Reshaping a nanobody against the strand face of HPr

A site built mostly from beta strands poses a mixed chemical problem. On the phosphocarrier protein HPr from Negativicutes, the target here, leucines and threonines lay among charged glutamates and lysines, beside a short lysine-glycine loop. A binder on such a surface has to cover nonpolar groups while leaving charges and backbone amides either paired or open to water.

Target sequence: MEALVTIINKSGVHARPAAMLAQMGRRYTSKITYTAKGITADGKNIIPIINLGLSCGTQVLITAEGDDEQEAIKALSELVNNRFGEHQ

Starting nanobody (VHH): QVQLVESGGGLVQPGGSLRLSCVDSRSIFSTNYVNWYRQAPGKERELVAALSSTGGTAYADSVKGRFTISRDNAKNTVYLQMRDLKPEDTAVYYCNLHDPDRFGTGPWGQGTQVTVSS

The predicted pose of the binder on its target:
């Protein structure tokens, strides 16, 4: 299952949002990836997520494959769309 | 070696349509996501559409309802049908593969130029 989302928080996916994504992803059994700029990163590991360089405005493909893929995609997309809880 | 060849670009007026093609000589579309990116002058490549191996699709908000990604298995070709084209769609368009089981990058083609101007 897939969703294409835009990074909308001003600071982008720095260490705290990357940790939030990885920690949320580890709650699901599905295999999770993030793809941007032609680079695909492990969605359960903070370091590859940071290394994608996901700045504000970046289009990111989220994939989840497994029994809980729909719940995973929903939860991860909501984190992005809520700006990781940042005011801007 | 995987070689992706993009074609179908051109000059079109606003409101017009184009269909881009992506051909893979190795016929590996069935096991990979096939993604369309575009790159306007002075900007980074941005992902605009994705097609999964099982037929799932995703689109950037800027192209939703105007662009459609599809596959013709008999021709080993993935298409990007673009409708209601706007000047901001002007870019070089690239297709690229990603394997959900592998991390990193795949190879890039030369792309195909789309120019939308009156």
């Amino acid at each position: 299952m897939e969703a294409l989302v835009t990074i909308i928080n001003k600071s982008g996916v720095h260490a705290r949002p990357a940790a939030m994504l990885a920690q949320m992803g580890r709650r699901y059994t599905s295999k999770i990836t993030y793809t941007a700029k032609g680079i695909t990163a492990d969605g359960k590991n903070i370091i590859p997520i940071i290394n994608l360089g996901l700045s504000c405005g970046t289009q990111v493909l989220i994939t989840a494959e497994g029994d809980d893929e729909q719940e995973a995609i929903k939860a991860l997309s909501e984190l992005v769309n809520n700006r990781f809880g940042e005011h801007q | 070696q995987v070689q992706l060849v993009e074609s179908g670009g051109g000059l079109v007026q606003p409101g017009g349509s184009l269909r881009l093609s992506c051909v893979d000589s190795r016929s590996i579309f069935s096991t990979n996501y096939v993604n369309w990116y575009r790159q306007a002058p002075g900007k980074e490549r941005e992902l605009v559409a994705a097609l999964s191996s099982t037929g799932g699709t995703a689109y950037a908000d800027s192209v939703k309802g105007r662009f459609t990604i599809s596959r013709d298995n008999a021709k080993n070709t993935v298409y990007l049908q673009m409708r209601d084209l706007k000047p901001e769609d002007t870019a070089v368009y690239y297709c690229n593969l990603h394997d959900p089981d592998r991390f990193g990058t795949g190879p890039w083609g030369q792309g195909t130029q789309v120019t939308v101007s009156s």

All structures and outcomes below came from computation, and none from measurement. Numbering runs sequentially along each chain and follows no antibody scheme. Target residues are always marked as such, and all others belong to the binder.

In the starting model, Y33 of CDR1 and A50, T57 and A58 of CDR2 met the patch formed by target E2, L4, L61 and T63, helped by framework L47. Framework Y37, E44 and W108 gathered around the target's K37-G38 loop, while CDR3 reached target K31, T35, E65 and the strand from I39 to D42. Each variant was built on and compared with the reference, meaning the best design up to that point.

1. T57L/Y59K: by prediction, probably a far worse binder. In CDR2, T57 had hydrogen-bonded through its backbone to target E2, and Y59 had grazed target L4. The variant could not be placed reliably on HPr. Leucine keeps the same backbone groups, so the old contacts offered no simple explanation, and neither substitution could be blamed alone. The starting design remained the reference.

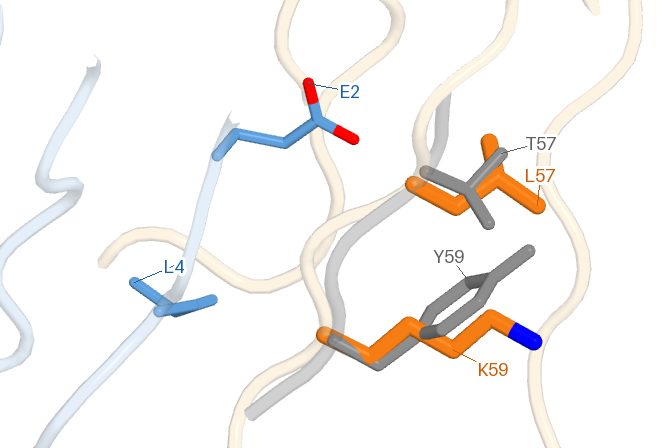
T57L/Y59K laid onto the reference pose near target E2 and L4, with old side chains in gray, new ones in orange and target residues in blue. The close-ups each come from a single predicted structure, whose polar contacts are dashed; only those that persist from model to model count as bonds in the text.

2. The Y33W/N96W change was predicted to hurt binding severely. Y33 had hydrogen-bonded to target E2 and rested against target L61 and T63, whereas N96 in CDR3 had only brushed target G38. No dependable binding mode emerged afterwards. Tryptophan lacks the tyrosine hydroxyl and enlarges both positions, so lost polar pairing and crowding were both plausible causes.

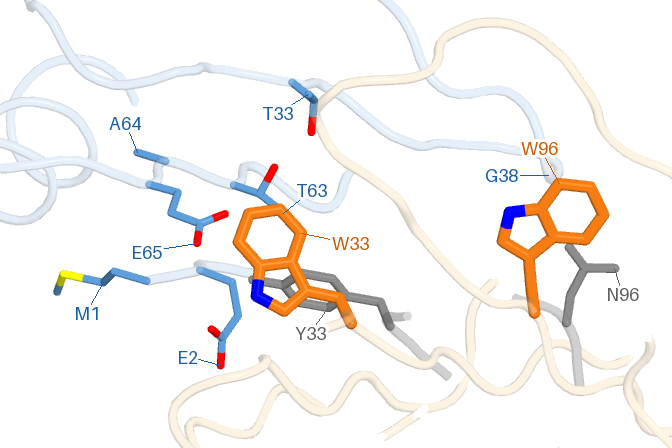
Y33W/N96W among target residues including E2, G38, T63 and E65.

3. Swapped into the reference, H98T greatly impaired predicted binding. This CDR3 histidine had lain against target T35 and T40, and with threonine the position of the whole nanobody became uncertain. Threonine branches close to the backbone, which may have suited this loop poorly, but the contacts did not establish a cause.

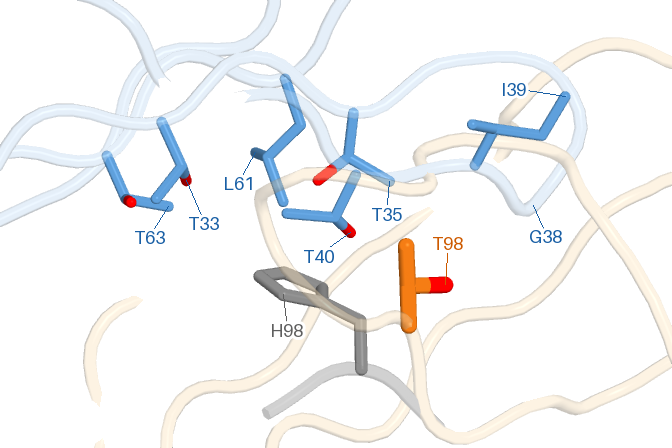
H98T overlaid on the reference pose, with target T35, T40 and their neighbours.

4. Under F103P, the modelled interaction was strongly disfavoured. The phenyl ring in CDR3 had covered target T40, A41 and D42, and the proline variant found no convincing fit. Proline both removes that broad surface and restricts the backbone, here directly beside the main-chain hydrogen bond between G104 and target T40. Either effect could have mattered.

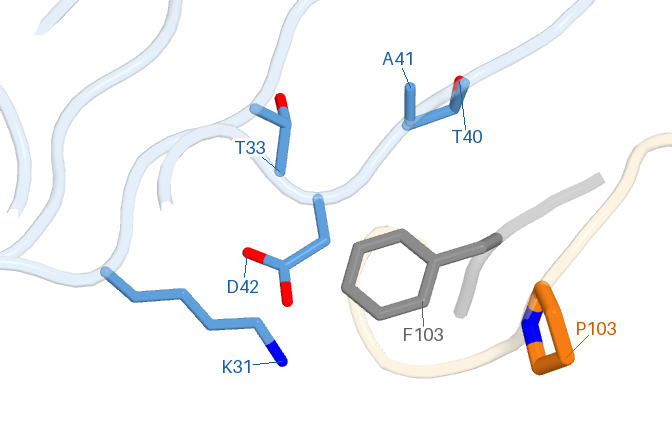
F103P set on the reference pose beside target T33, T40, A41 and D42.

5. It seemed that G56S/P100R left predicted affinity lower. In CDR2, S56 gained a hydrogen bond to target E2, which glycine had scarcely reached. In CDR3, R100 kept contact with target E65 and added a salt bridge to it, but the backbone hydrogen bond from P100 to target K31 disappeared. The new polar pairs may not have repaid that loss, the cost of shedding water or the removal of proline's rigidity.

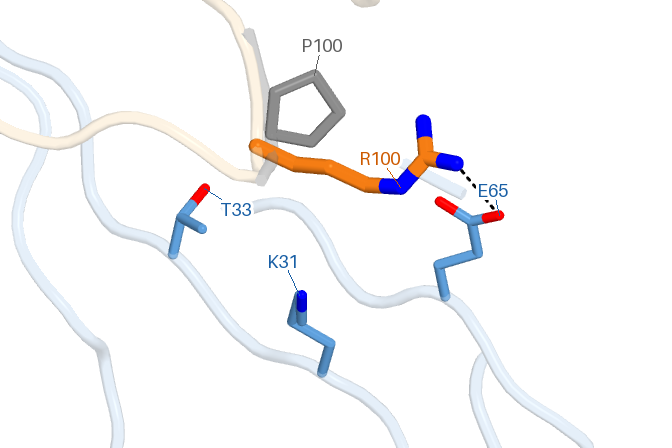
P100R with target K31, T33 and E65.

6. G56A/T57V: probably a much weaker binder, according to the modelling. G56 had made only glancing contact with target E2, next to the backbone hydrogen bond from T57, and the variant had no well-defined placement. Although both substitutions were small, alanine narrows the backbone angles open to glycine and valine removes threonine's hydroxyl. Either might have disturbed this part of CDR2.

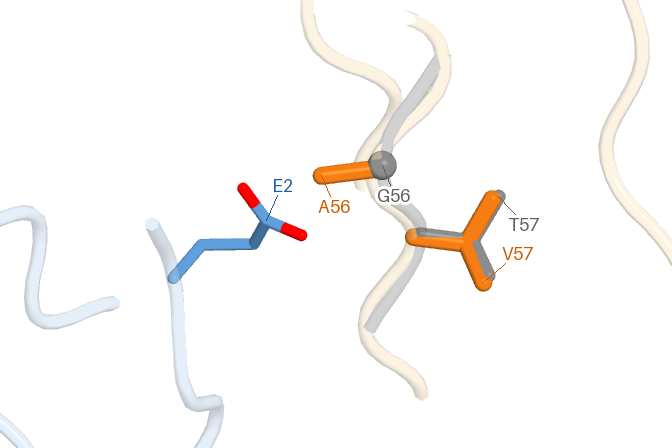
G56A/T57V superimposed on the reference pose next to target E2.

7. The D101G/G104D change hurt computed binding. D101 had formed a salt bridge with target K31, which glycine hardly contacted. G104 had paired backbone to backbone with target T40, whereas aspartate held no lasting contact. Losing these CDR3 attachments was a likely explanation, although their shares could not be separated.

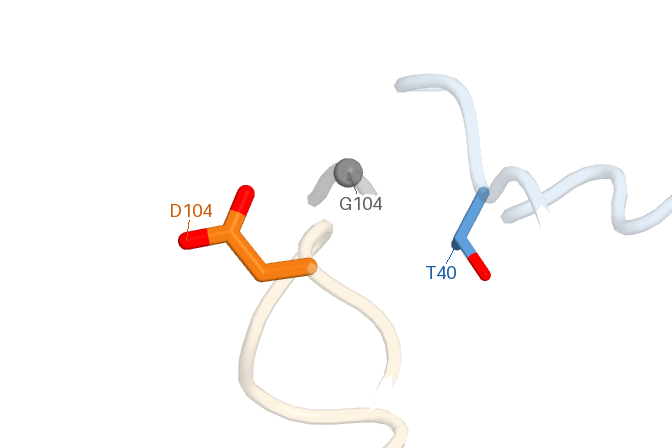
G104D beside target T40.

8. Introduced into the reference, G56Y/P100L sharply impaired modelled binding. G56 had sat at the fringe of target E2, while P100 had leaned on target E65 and bonded through its backbone to target K31. No trustworthy complex resulted. As in variant 5, a glycine and a proline were replaced together, which suggested that loop shape might matter at one or both positions.

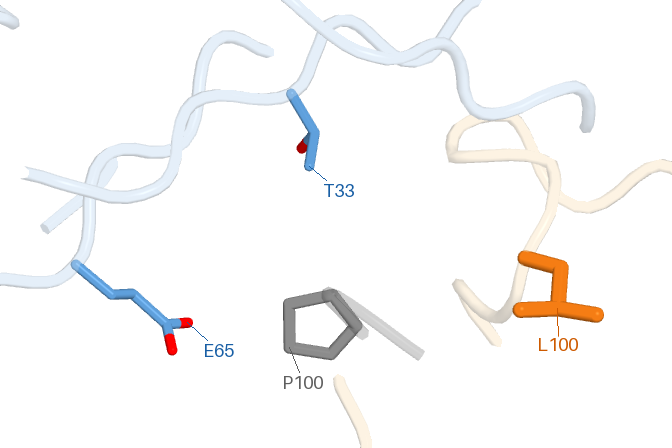
P100L laid onto the reference pose near target T33 and E65.

9. With H98G/G106R, interaction with the target was expected to be heavily disfavoured. H98 had contacted target T35 and T40, and G106 had skimmed target G38. The variant's orientation was too uncertain for new contacts to be read. Glycine at 98 may have loosened CDR3, or arginine at 106 may have lacked room beside the target loop.

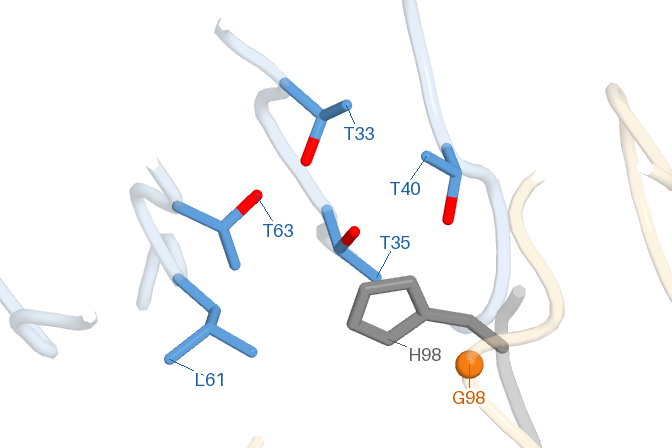
H98G on the reference pose, with target T33, T35, T40, L61 and T63.

10. N35E appeared to leave computed affinity far lower. N35 in CDR1 had lightly touched target T35 and L61, and the glutamate variant did not settle into a credible complex. A carboxylate facing threonine and leucine would probably lose water without gaining a countercharge. The starting design was still the reference.

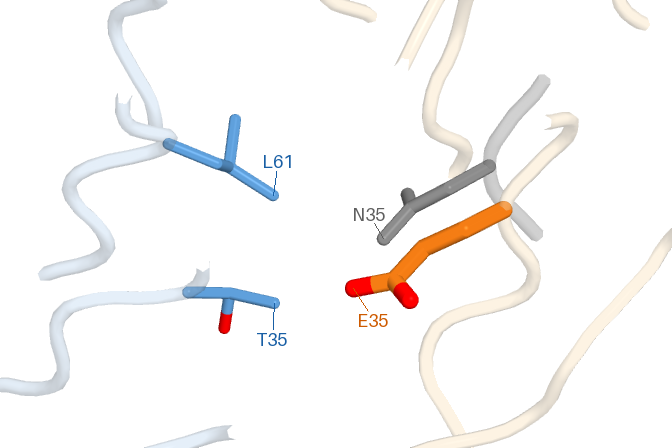
N35E facing target T35 and L61.

11. S52R: probably a neutral change for predicted binding. The CDR2 serine had made marginal contact with target E2, and the longer arginine reached target E65 to form a salt bridge. That attraction may have been offset by the cost of desolvating and ordering a flexible side chain. The substitution was not kept.

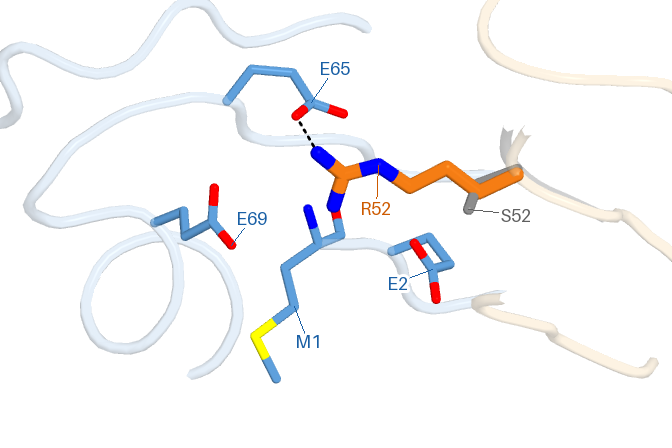
S52R with target M1, E2, E65 and E69.

12. The S53T change helped predicted binding, and this variant became the reference. Neither serine nor threonine at this CDR2 position made persistent contact with the target, and elsewhere T105 eased away from target I39. The contacts therefore did not explain the gain, though the added methyl group may have influenced the shape of CDR2.

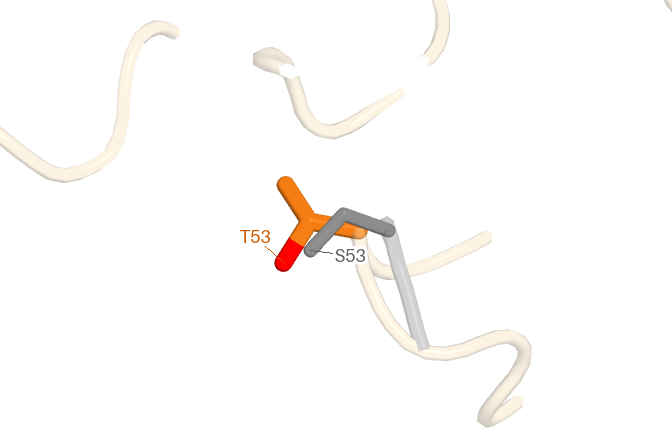
S53T, with no target residue near enough to be drawn.

13. Swapped into the reference, D99N/T105P boosted modelled binding, and both substitutions were carried forward. Position 99 had no stable target contact before or after, and P105 merely skirted target G38 and I39, as threonine had. Nearby, however, H98 gained a hydrogen bond to target T35. Removing a negative charge, stiffening the backbone or both may have seated CDR3 more favourably.

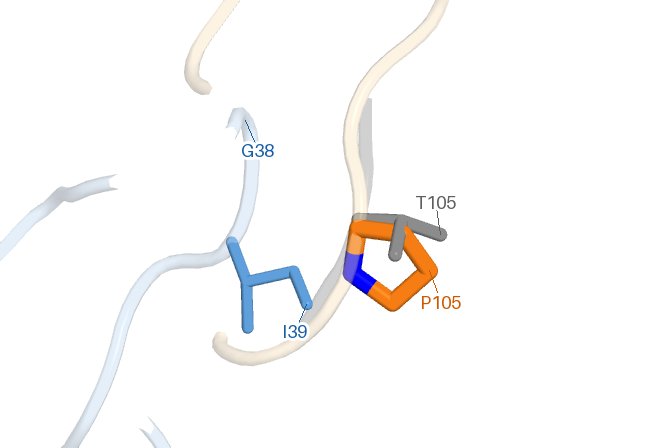
T105P alongside target G38 and I39.

14. Under H98S, the predicted interaction was favoured, and serine joined the reference. Histidine had hydrogen-bonded to target T35 and pressed against target T35 and T40, whereas serine only just reached them. Meanwhile framework Y37 gained a hydrogen bond to the backbone of target K37, so a smaller residue may have let the framework settle against the loop. Size alone could not be the reason, since threonine had fared badly in variant 3, as had glycine paired with G106R. Serine's unbranched shape may have mattered, or the substitutions acquired since then.

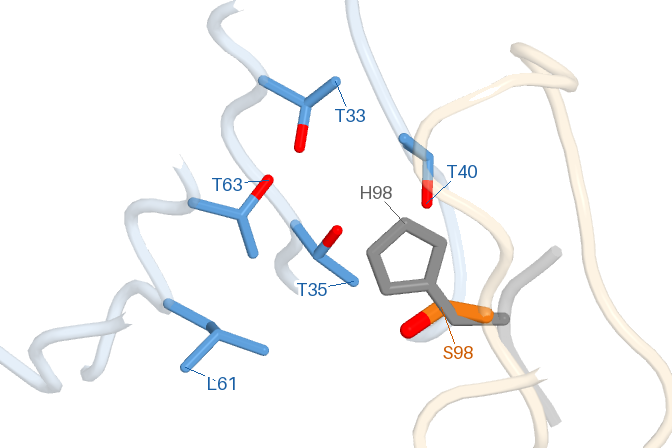
H98S with target T33, T35, T40, L61 and T63.

15. It seemed that T57Y/G104H left expected affinity much lower. Both original residues had used their backbones for hydrogen bonds, T57 to target E2 and G104 to target T40. With aromatic side chains at these positions, no reliable arrangement was found. Main-chain pairing needs a close approach, which added bulk at either site might have obstructed.

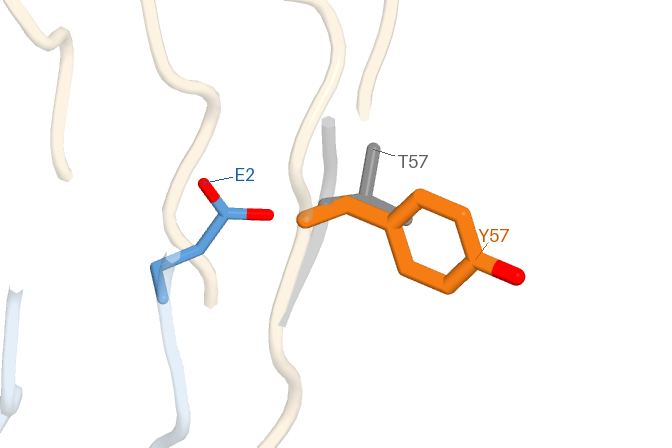
T57Y overlaid on the reference pose near target E2.

16. N35I: in the models, probably a far poorer binder. Asparagine had been in faint contact with target L61, while isoleucine nestled against target T35 and L61. Hydrogen bonds also appeared from Y33 to target E65 and from S98 to target T35 and T40. However, Y33 lost its contact with target L61, Y37 its bond to the target K37 backbone, and A58 its contact with target A3. Isoleucine apparently made room for itself by displacing more useful interactions.

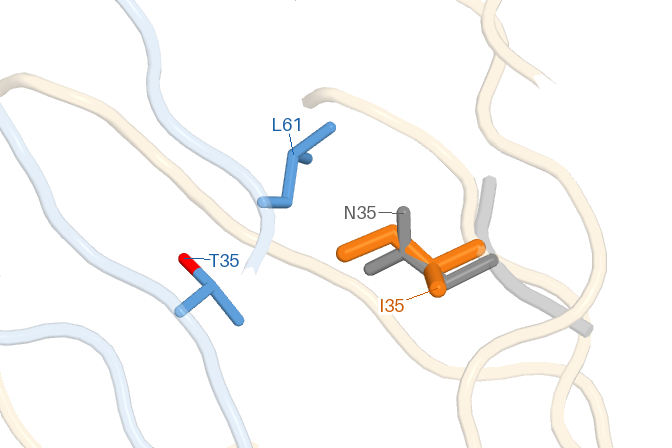
N35I next to target T35 and L61.

17. The Y33Q change was computed to hurt binding badly. Glutamine still lay against target L61 but gave up tyrosine's hydrogen bond to target E2 and its close fit with target E2 and T63. S52 picked up a bond to target E2, yet A58 parted from target L4 and F103 from target T33. The rigid phenol ring thus seemed to help align both CDR2 and CDR3 on the target.

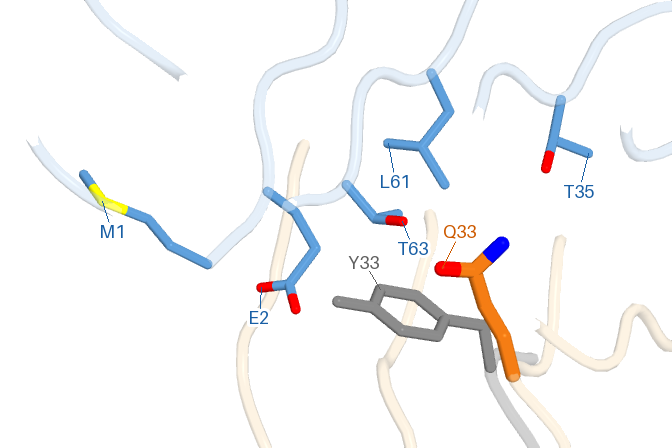
Y33Q among target M1, E2, T35, L61 and T63.

18. Placed in the reference, N96S impaired predicted binding. Asparagine had made only slight contact with target G38, and the shorter serine kept no consistent contact. Y37 also lost its hydrogen bond to the backbone of target K37. N96 may therefore have contributed indirectly, by supporting the framework beside the target loop.

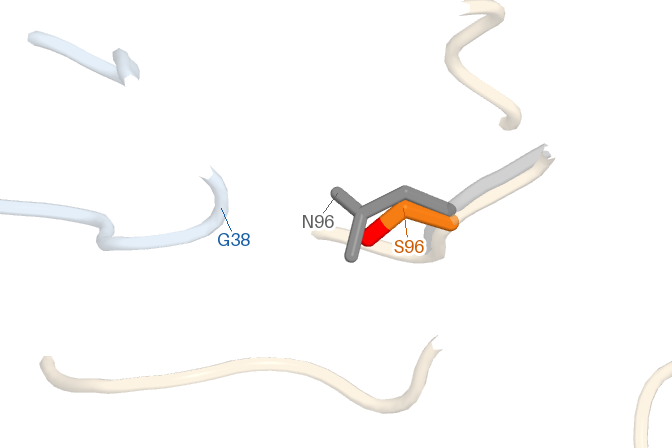
N96S near target G38.

19. Under F103P, now made in the updated reference, the computed interaction was again strongly disfavoured. The ring had by this stage spanned target T33 as well as T40, A41 and D42, and with proline the binding geometry was unresolved. The same result in two backgrounds strengthened the inference that CDR3 depended on this aromatic surface, on a backbone shape that proline could not adopt, or on both.

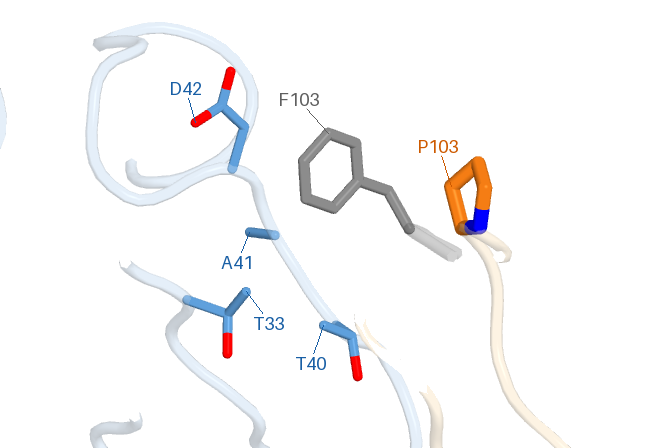
F103P laid onto the reference pose by target T33, T40, A41 and D42.

The best design overall was variant 14, carrying S53T/H98S/D99N/T105P. It was predicted to bind far better than the starting nanobody, and its interface was modelled with confidence.

Final sequence: QVQLVESGGGLVQPGGSLRLSCVDSRSIFSTNYVNWYRQAPGKERELVAALSTTGGTAYADSVKGRFTISRDNAKNTVYLQMRDLKPEDTAVYYCNLSNPDRFGPGPWGQGTQVTVSS

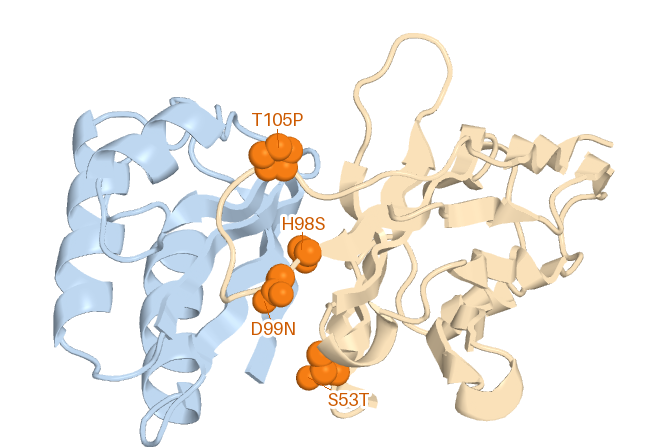
The whole final complex, with the target in pale blue, the binder in pale orange and the side chains of S53T/H98S/D99N/T105P as orange spheres.

For this target, the predictions favoured aromatic cover of the strands together with hydrogen bonds involving backbone groups. Tyrosine suited position 33, pairing with target E2 while lying over target L61 and T63, and phenylalanine suited position 103, across target T33 and T40 to D42. Nonpolar L47, A50 and A58 covered the patch around target L4 and L61, and Y37 and W108 held the target's K37-G38 loop, although none of these was varied. The backbones of T57, G104 and G106 bonded to target E2, T40 and G38 respectively, and D101 paired with target K31 despite lying near the like charge of target E65. These last positions were changed only in paired substitutions, so the case for keeping each was less direct.

The predicted gains came from modest changes around that core: threonine at 53, N99 and P105 together, and then serine at 98 in that background. The predictions favoured keeping asparagine at 35 and 96. They argued against glutamate or isoleucine at 35, glutamine at 33 and proline at 103, and more tentatively against replacing the glycines at 56, 104 and 106 or the proline at 100. New salt bridges to target E65 came with no net benefit, so the predictions favoured preserving the existing fit over simply adding contacts.